# Side-chain choices in a minibinder against an SCP domain

The starting design is a 66-residue minibinder that lays its third strand along an exposed strand of its target, an SCP domain-containing protein from Actinomycetes. Its first helix and other strands add contacts around this pairing. All structures and outcomes here are computed predictions, and none comes from a binding measurement.

Target sequence: MLSLVNAERQKAGCRPLTTNSKLATAAQRHSADMKARNYFSHTSPDGTDPGRRITAAGYRWSTYGENIARGQQTAKSVMTSWMNSSGHRANILNCSFKELGVGVVKGSGGPWWTQNFGAR

Starting binder sequence: DELPLLSEAELEAEIARRERRFLRRRLREARYRFRYRDEDGREHRVRVHFGRDAEGFLLYFFSVEN

Predicted complex (target, then binder):
Amino acid sequence: MLSLVNAERQKAGCRPLTTNSKLATAAQRHSADMKARNYFSHTSPDGTDPGRRITAAGYRWSTYGENIARGQQTAKSVMTSWMNSSGHRANILNCSFKELGVGVVKGSGGPWWTQNFGAR
Amino acid sequence: DELPLLSEAELEAEIARRERRFLRRRLREARYRFRYRDEDGREHRVRVHFGRDAEGFLLYFFSVEN
């Protein structure tokens, strides 16, 4: 996932992202929760938004973004879908982001993919 | 022209309402902007986007505008 993202960012003139474990923790938890509680949304059923999840994982952000997707079977497939969507592409190509965390959970009805982008 | 300042709870409710409309109306994509105050009192501007790929699979994004 990271290398696919950084390839697109290089084409757009953005610096590469680096992996951040706190963003990855938030992303993995969200993908797992979407599967476990059978929903697909940025907002958890208890009302938690992506910023609160990222903060709860210990990441102190000045800005963040989140892309989610459900059903695409491979990282390449989901990246193609995101890059063909102008809004999702804008998150990937936002040069202000410095760090990335990725989560994926497999299973019936999925996979559930989460990208958490951030800068401190 | 200022966006209404929402609480976190109001933001979550607005996102949920707009998502239900997106799904019910079978829209290809929908974009919204919100402003909210977090528990620490900081104000944020956010963009929310619901969409589908060519195969119909859902993809959403959420982003802070700074």

Binder residues Leu58, Tyr60, Phe62 and Val64 form backbone hydrogen bonds with target Arg70, Ile68, Glu66 and Tyr64, respectively. Alternating with them, binder Phe57, Leu59 and Phe61 meet the target's Gly71–Gln72 loop and its largely helical stretch from Ser81 to Asn91. Each round makes one mutation in the reference, the best design so far.

## The paired strand and its neighbours

Round 1 tests L59I: predicted binding goes up, and the mutant becomes the reference. Binder Leu59 rests against target Ser81, Trp82 and His88, with a backbone hydrogen bond to His88. Isoleucine keeps all of these, so the contacts do not explain the gain. Its β-branched side chain generally favors strand conformations, which may help here.

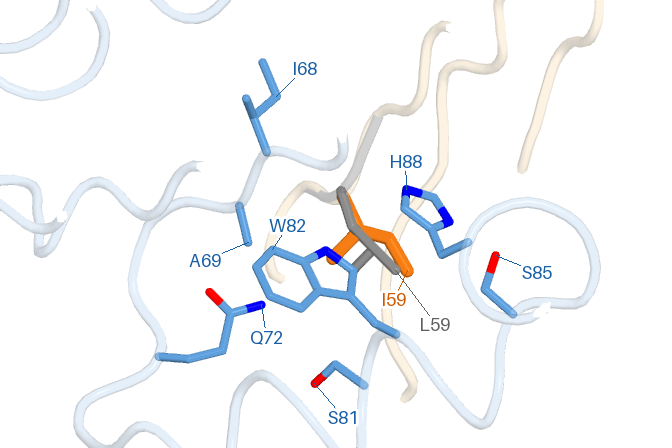
L59I near target Ser81, Trp82 and His88, with the old side chain gray, the new one orange and target residues blue. Here and below, any dashes link polar atoms that lie close in one sampled model; the description keeps to bonds found in a majority of the models.

In round 2, L58S produces looser predicted binding than the reference, so Leu58 stays. Serine preserves both the backbone pairing with target Arg70 and contact with target Phe40. A small hydroxyl side chain, however, probably covers that aromatic ring less well than leucine does.

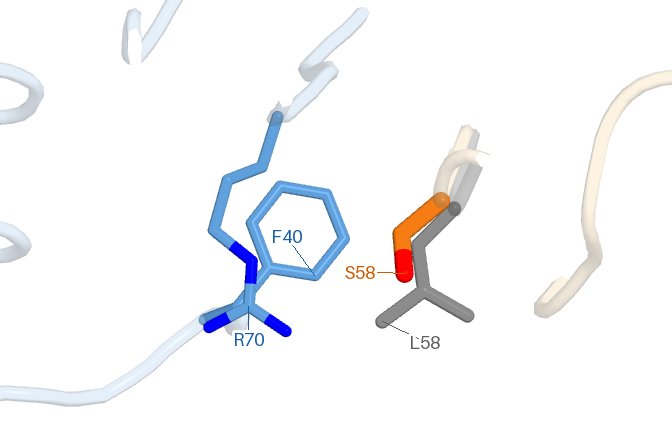
L58S beside target Phe40 and Arg70.

When F57S is introduced in round 3, modelled binding declines sharply, and the mutation is dropped. Binder Phe57 lies against target Gly71 and Gln72, whereas serine only grazes this loop. Glycine leaves its backbone exposed, offering a surface that a flat ring can plausibly cover. Contacts gained elsewhere, including binder Val64 with target Trp61, do not compensate.

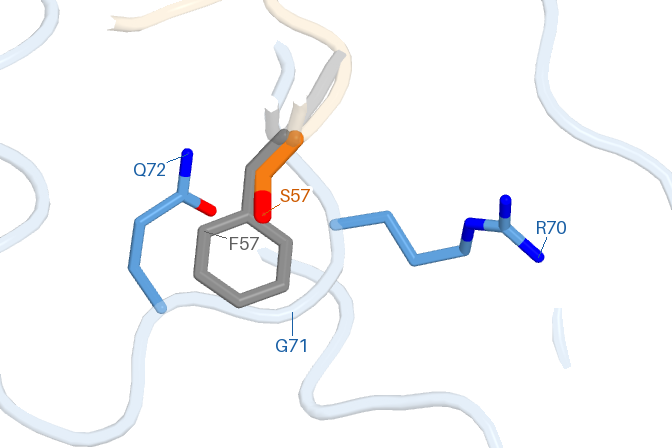
F57S at target Arg70, Gly71 and Gln72.

Round 4 tests F61I: predicted binding goes down, and the reference is unchanged. In the reference, binder Phe61 touches target Gly87 and His88, and its backbone hydrogen-bonds to His42 and His88. Isoleucine reaches target Asn91 but gives up the Gly87 contact and the bond to His88, apparently a poor exchange.

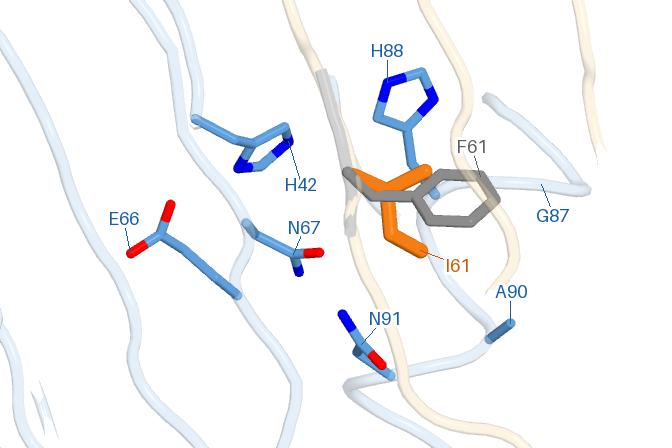
F61I among target His42, Gly87, His88 and Asn91.

In round 5, R42K produces predicted binding about equivalent to the reference and is not kept. Binder Arg42, on the second strand, only brushes target Trp61, and lysine finds no consistent partner. Exchanging one long, positive side chain for another seems to matter little at this margin.

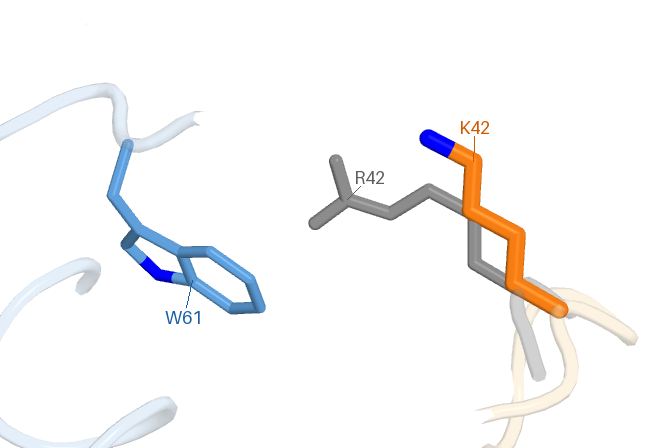
R42K near target Trp61.

When Y60R is introduced in round 6, expected binding declines steeply, so Tyr60 stays. The binder's tyrosine nestles among target Phe40, Ser41, His42 and Ile68, in the middle of the paired strand. With arginine, the binder cannot be placed reliably, and there are no new contacts to interpret. A flexible, charged chain is probably a poor substitute for a ring on this partly aromatic surface.

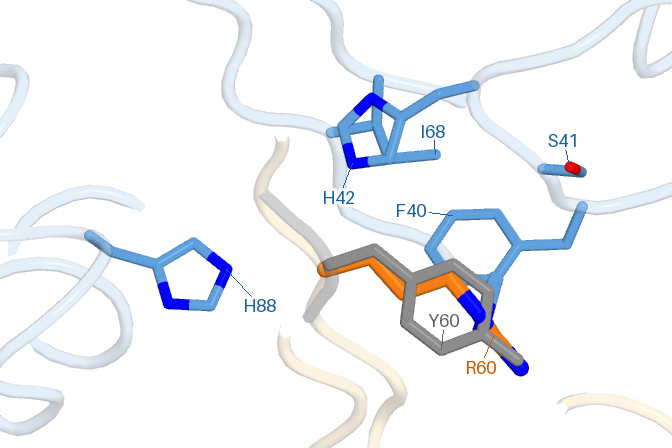
Y60R with target Phe40, Ser41, His42 and Ile68.

Round 7 tests F57Q: predicted binding goes far down, and Phe57 is retained. Unlike serine, glutamine still lies against target Gly71 and Gln72. Reaching the loop therefore appears insufficient, and the broad, nonpolar face of phenylalanine may be what counts.

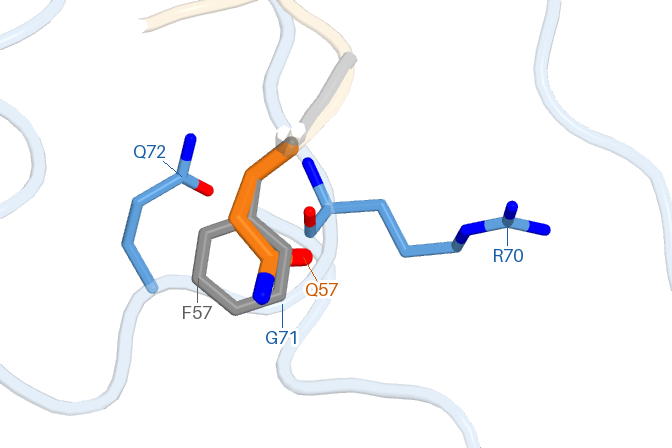
F57Q beside target Gly71 and Gln72.

## The first helix and the middle of the paired strand

In round 8, E8F produces modelled binding comparable to the reference and is set aside. Binder Glu8, on the first helix, sits near the similarly charged target Asp49. Phenylalanine removes that pairing and touches target Gly47, Thr48 and Asp49, while binder Tyr60 loses contact with target Ser41. The changes may offset one another, or this polar patch may offer a ring little.

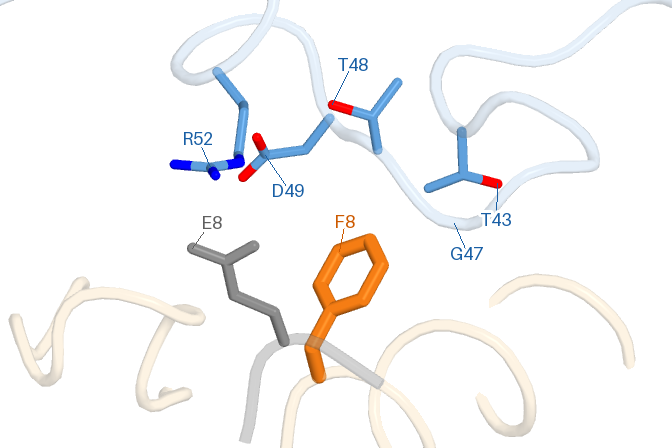
E8F near target Gly47, Thr48 and Asp49.

When F57I is introduced in round 9, predicted binding declines severely, and the reference stands. The complex no longer has a dependable modelled arrangement. Isoleucine is hydrophobic and suits strands, so those properties alone seem unable to replace the ring over target Gly71 and Gln72.

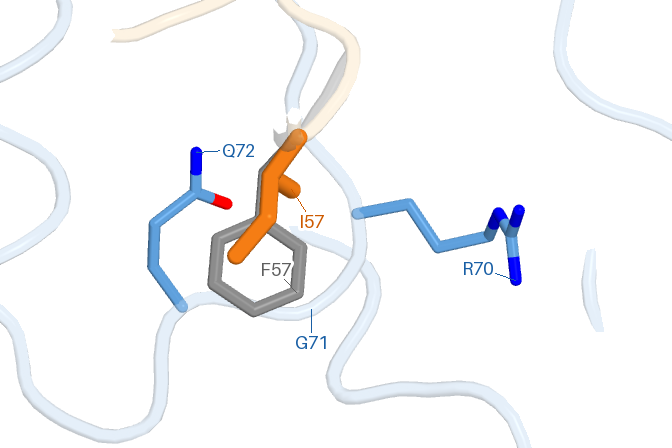
F57I at target Arg70, Gly71 and Gln72.

Round 10 tests F61Q: predicted binding goes up, and the reference now carries L59I/F61Q. Glutamine keeps the backbone bonds to target His42 and His88 and the contacts with Gly87 and His88, while also reaching Asn91. Nearby, binder His49 gains a hydrogen bond to the backbone of target Gly87, and binder Ile59 meets target Ala69. A slender, polar side chain may suit this polar site, adding Asn91 without the losses seen with isoleucine.

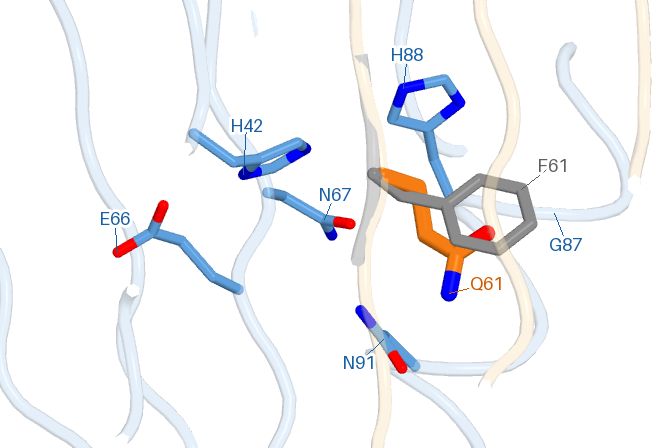
F61Q among target His42, Gly87, His88 and Asn91.

In round 11, Q61N produces far looser predicted binding than the new reference, so Gln61 stays. Asparagine, shorter by a methylene group, forms hydrogen bonds to target Asn67 and the backbone of Gly87 but no longer rests against Asn91. Further along, binder Phe62, Val64 and Asn66 lose hydrogen bonds to target Asn91, Thr63 and Ser62, respectively. The shorter amide may satisfy its new partners at the expense of the rest of the strand.

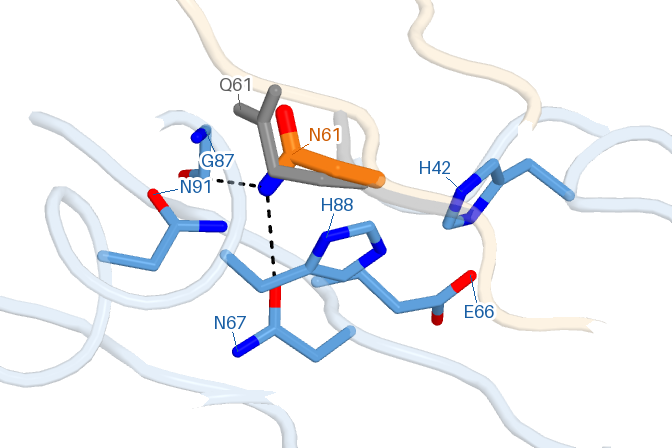
Q61N with target Asn67, Gly87, His88 and Asn91.

When Y60V is introduced in round 12, computed binding declines greatly, and the mutation is discarded. The prediction offers no trustworthy placement of the binder. Although valine favors strands, it is probably too small to span the surface that tyrosine covers across target Phe40, Ser41, His42 and Ile68.

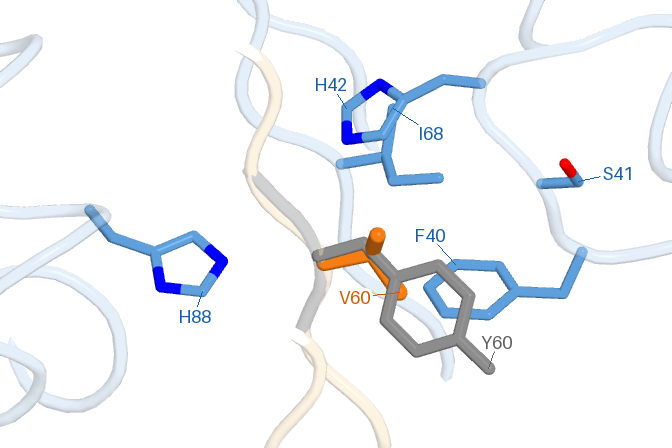
Y60V beside target Phe40, His42 and Ile68.

Round 13 tests I59A: predicted binding goes down sharply, and Ile59 is retained. Alanine keeps the backbone bond and contact with target His88 but loses Ala69, Ser81 and Trp82. Leucine and isoleucine both reach the latter pair, which suggests that this pocket needs nonpolar bulk as well as a well-placed backbone.

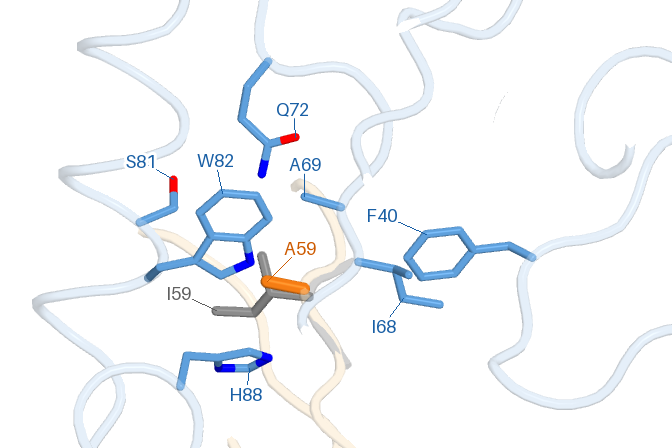
I59A among target Ala69, Ser81, Trp82 and His88.

## Around the strand pairing

In round 14, S63D produces much looser predicted binding than the reference and is rejected. Serine and aspartate both make only glancing contact with target Tyr64, Gly65 and Asn91, so the contacts leave the loss unexplained. Aspartate's low preference for strands, or the cost of partly shielding its charge from water, could be responsible.

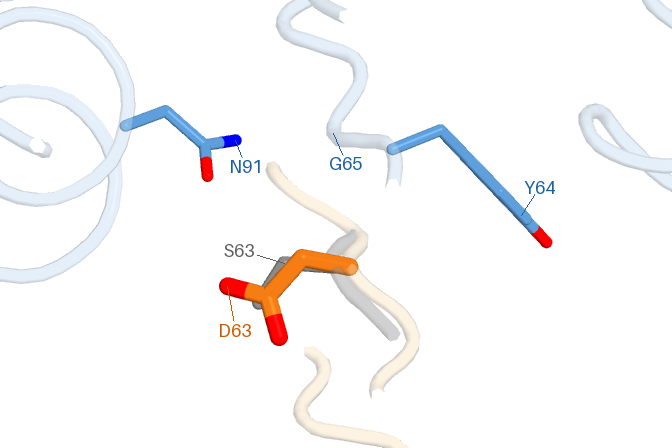
S63D near target Tyr64, Gly65 and Asn91.

When D53H is introduced in round 15, expected binding declines steeply, so Asp53 stays. From the binder's second strand, this aspartate hydrogen-bonds to target Gln72 and Ser81, linking the regions touched by binder Phe57 and Ile59. Histidine leaves the binding arrangement uncertain. Its larger, mostly neutral ring probably cannot reproduce the carboxylate's hydrogen-bond geometry.

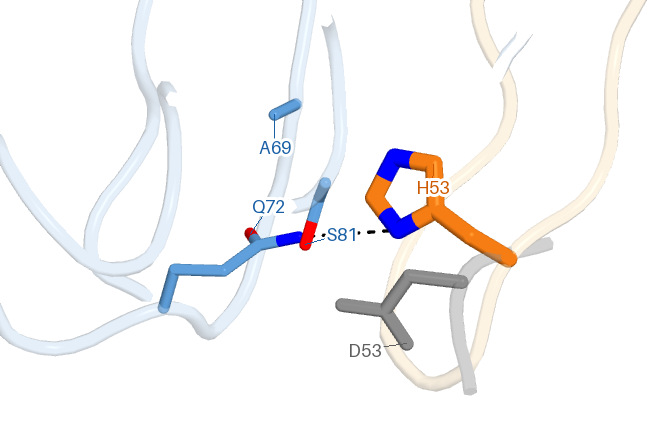
D53H with target Ala69, Gln72 and Ser81.

Round 16 tests F57W: predicted binding goes down, and Phe57 remains. Tryptophan preserves contact with target Gly71 and Gln72, and its penalty is milder than those of serine, glutamine and isoleucine. Together these variants suggest that the loop prefers an aromatic face, with phenylalanine a better fit than the larger indole.

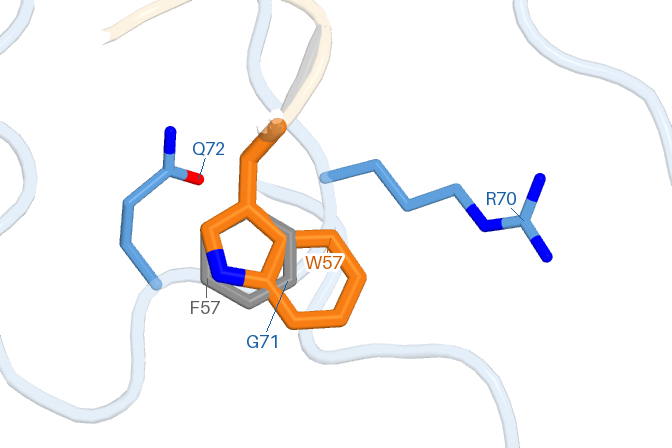
F57W beside target Gly71 and Gln72.

In round 17, Y60T produces far looser modelled binding than the reference and is dropped. As with arginine and valine, no reliable complex emerges. Threonine retains a hydroxyl group but lacks tyrosine's reach and ring. The ring's fit against target Phe40, His42 and Ile68 is the likeliest thing missing from all three replacements.

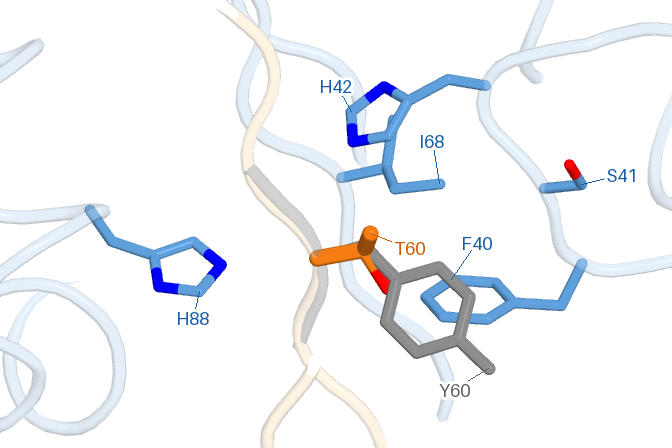
Y60T at target Phe40, Ser41, His42 and Ile68.

## The rim of the interface

When E65S is introduced in round 18, predicted binding improves, and the mutation joins the reference. Binder position 65 lies at the end of the third strand, where glutamate and serine alike only skim target Thr63. No contact change accounts for the gain, although shedding a long, charged side chain with no clear partner may help.

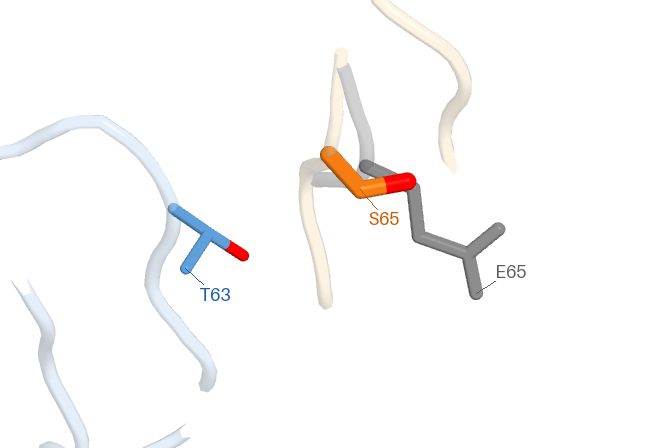
E65S near target Thr63.

In round 19, E12H produces predicted binding about equal to the reference and is not adopted. Binder Glu12, on the first helix, touches target Gly47, whereas histidine rests against target Asp49 and hydrogen-bonds to it. Binder Glu8 also ends up close to the negative charge of Asp49, which may cancel any benefit from the new bond.

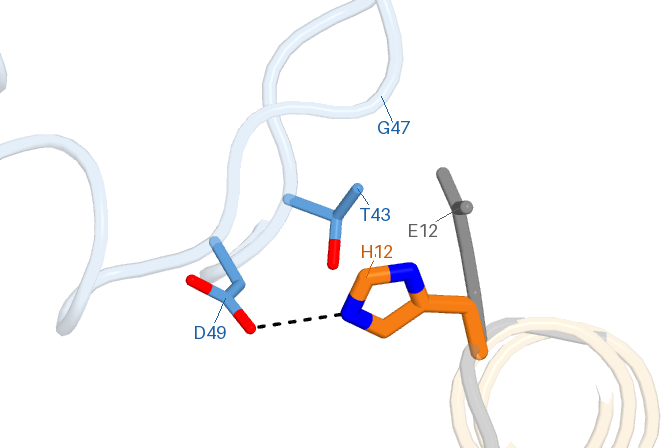
E12H with target Thr43, Gly47 and Asp49.

## The interface as a whole

The best design carries L59I/F61Q/E65S and is predicted to bind far better than the start, with a confidently modelled interface.

Final binder sequence: DELPLLSEAELEAEIARRERRFLRRRLREARYRFRYRDEDGREHRVRVHFGRDAEGFLIYQFSVSN

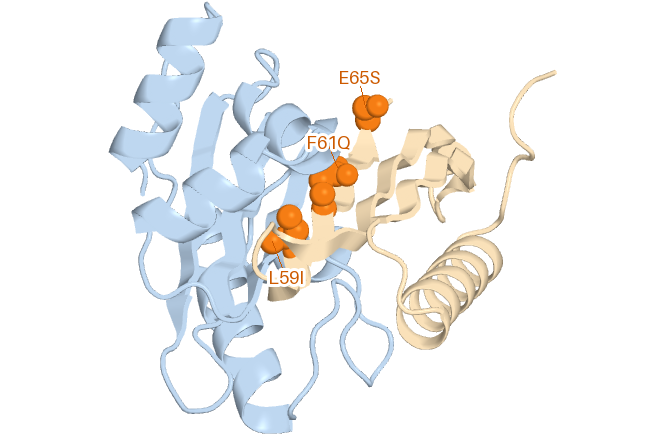
The final complex, with the target pale blue, the binder pale orange and the side chains changed by L59I/F61Q/E65S as orange spheres.

The predictions favor a binder strand paired with target Tyr64 through Arg70, with most of the tested side-chain demands between binder positions 57 and 61. They favor phenylalanine at 57 over the target's Gly71–Gln72 loop, leucine at 58 against Phe40, isoleucine at 59 beside Trp82, and tyrosine at 60 across Phe40, His42 and Ile68. At 61, glutamine suits the target's Gly87, His88 and Asn91 better than phenylalanine, isoleucine or asparagine does. Binder Asp53 supports this core through hydrogen bonds to target Gln72 and Ser81. Binder Phe62 and Val64 extend the modelled interface, although their side-chain preferences are untested.

Toward the strand's end, the predictions prefer serine to aspartate at 63 and to glutamate at 65, while the substitutions tried at binder positions 8, 12 and 42 make little difference. They argue against removing the rings at 57 and 60, shrinking the nonpolar side chains at 58 and 59, shortening the amide at 61, or replacing Asp53 with histidine.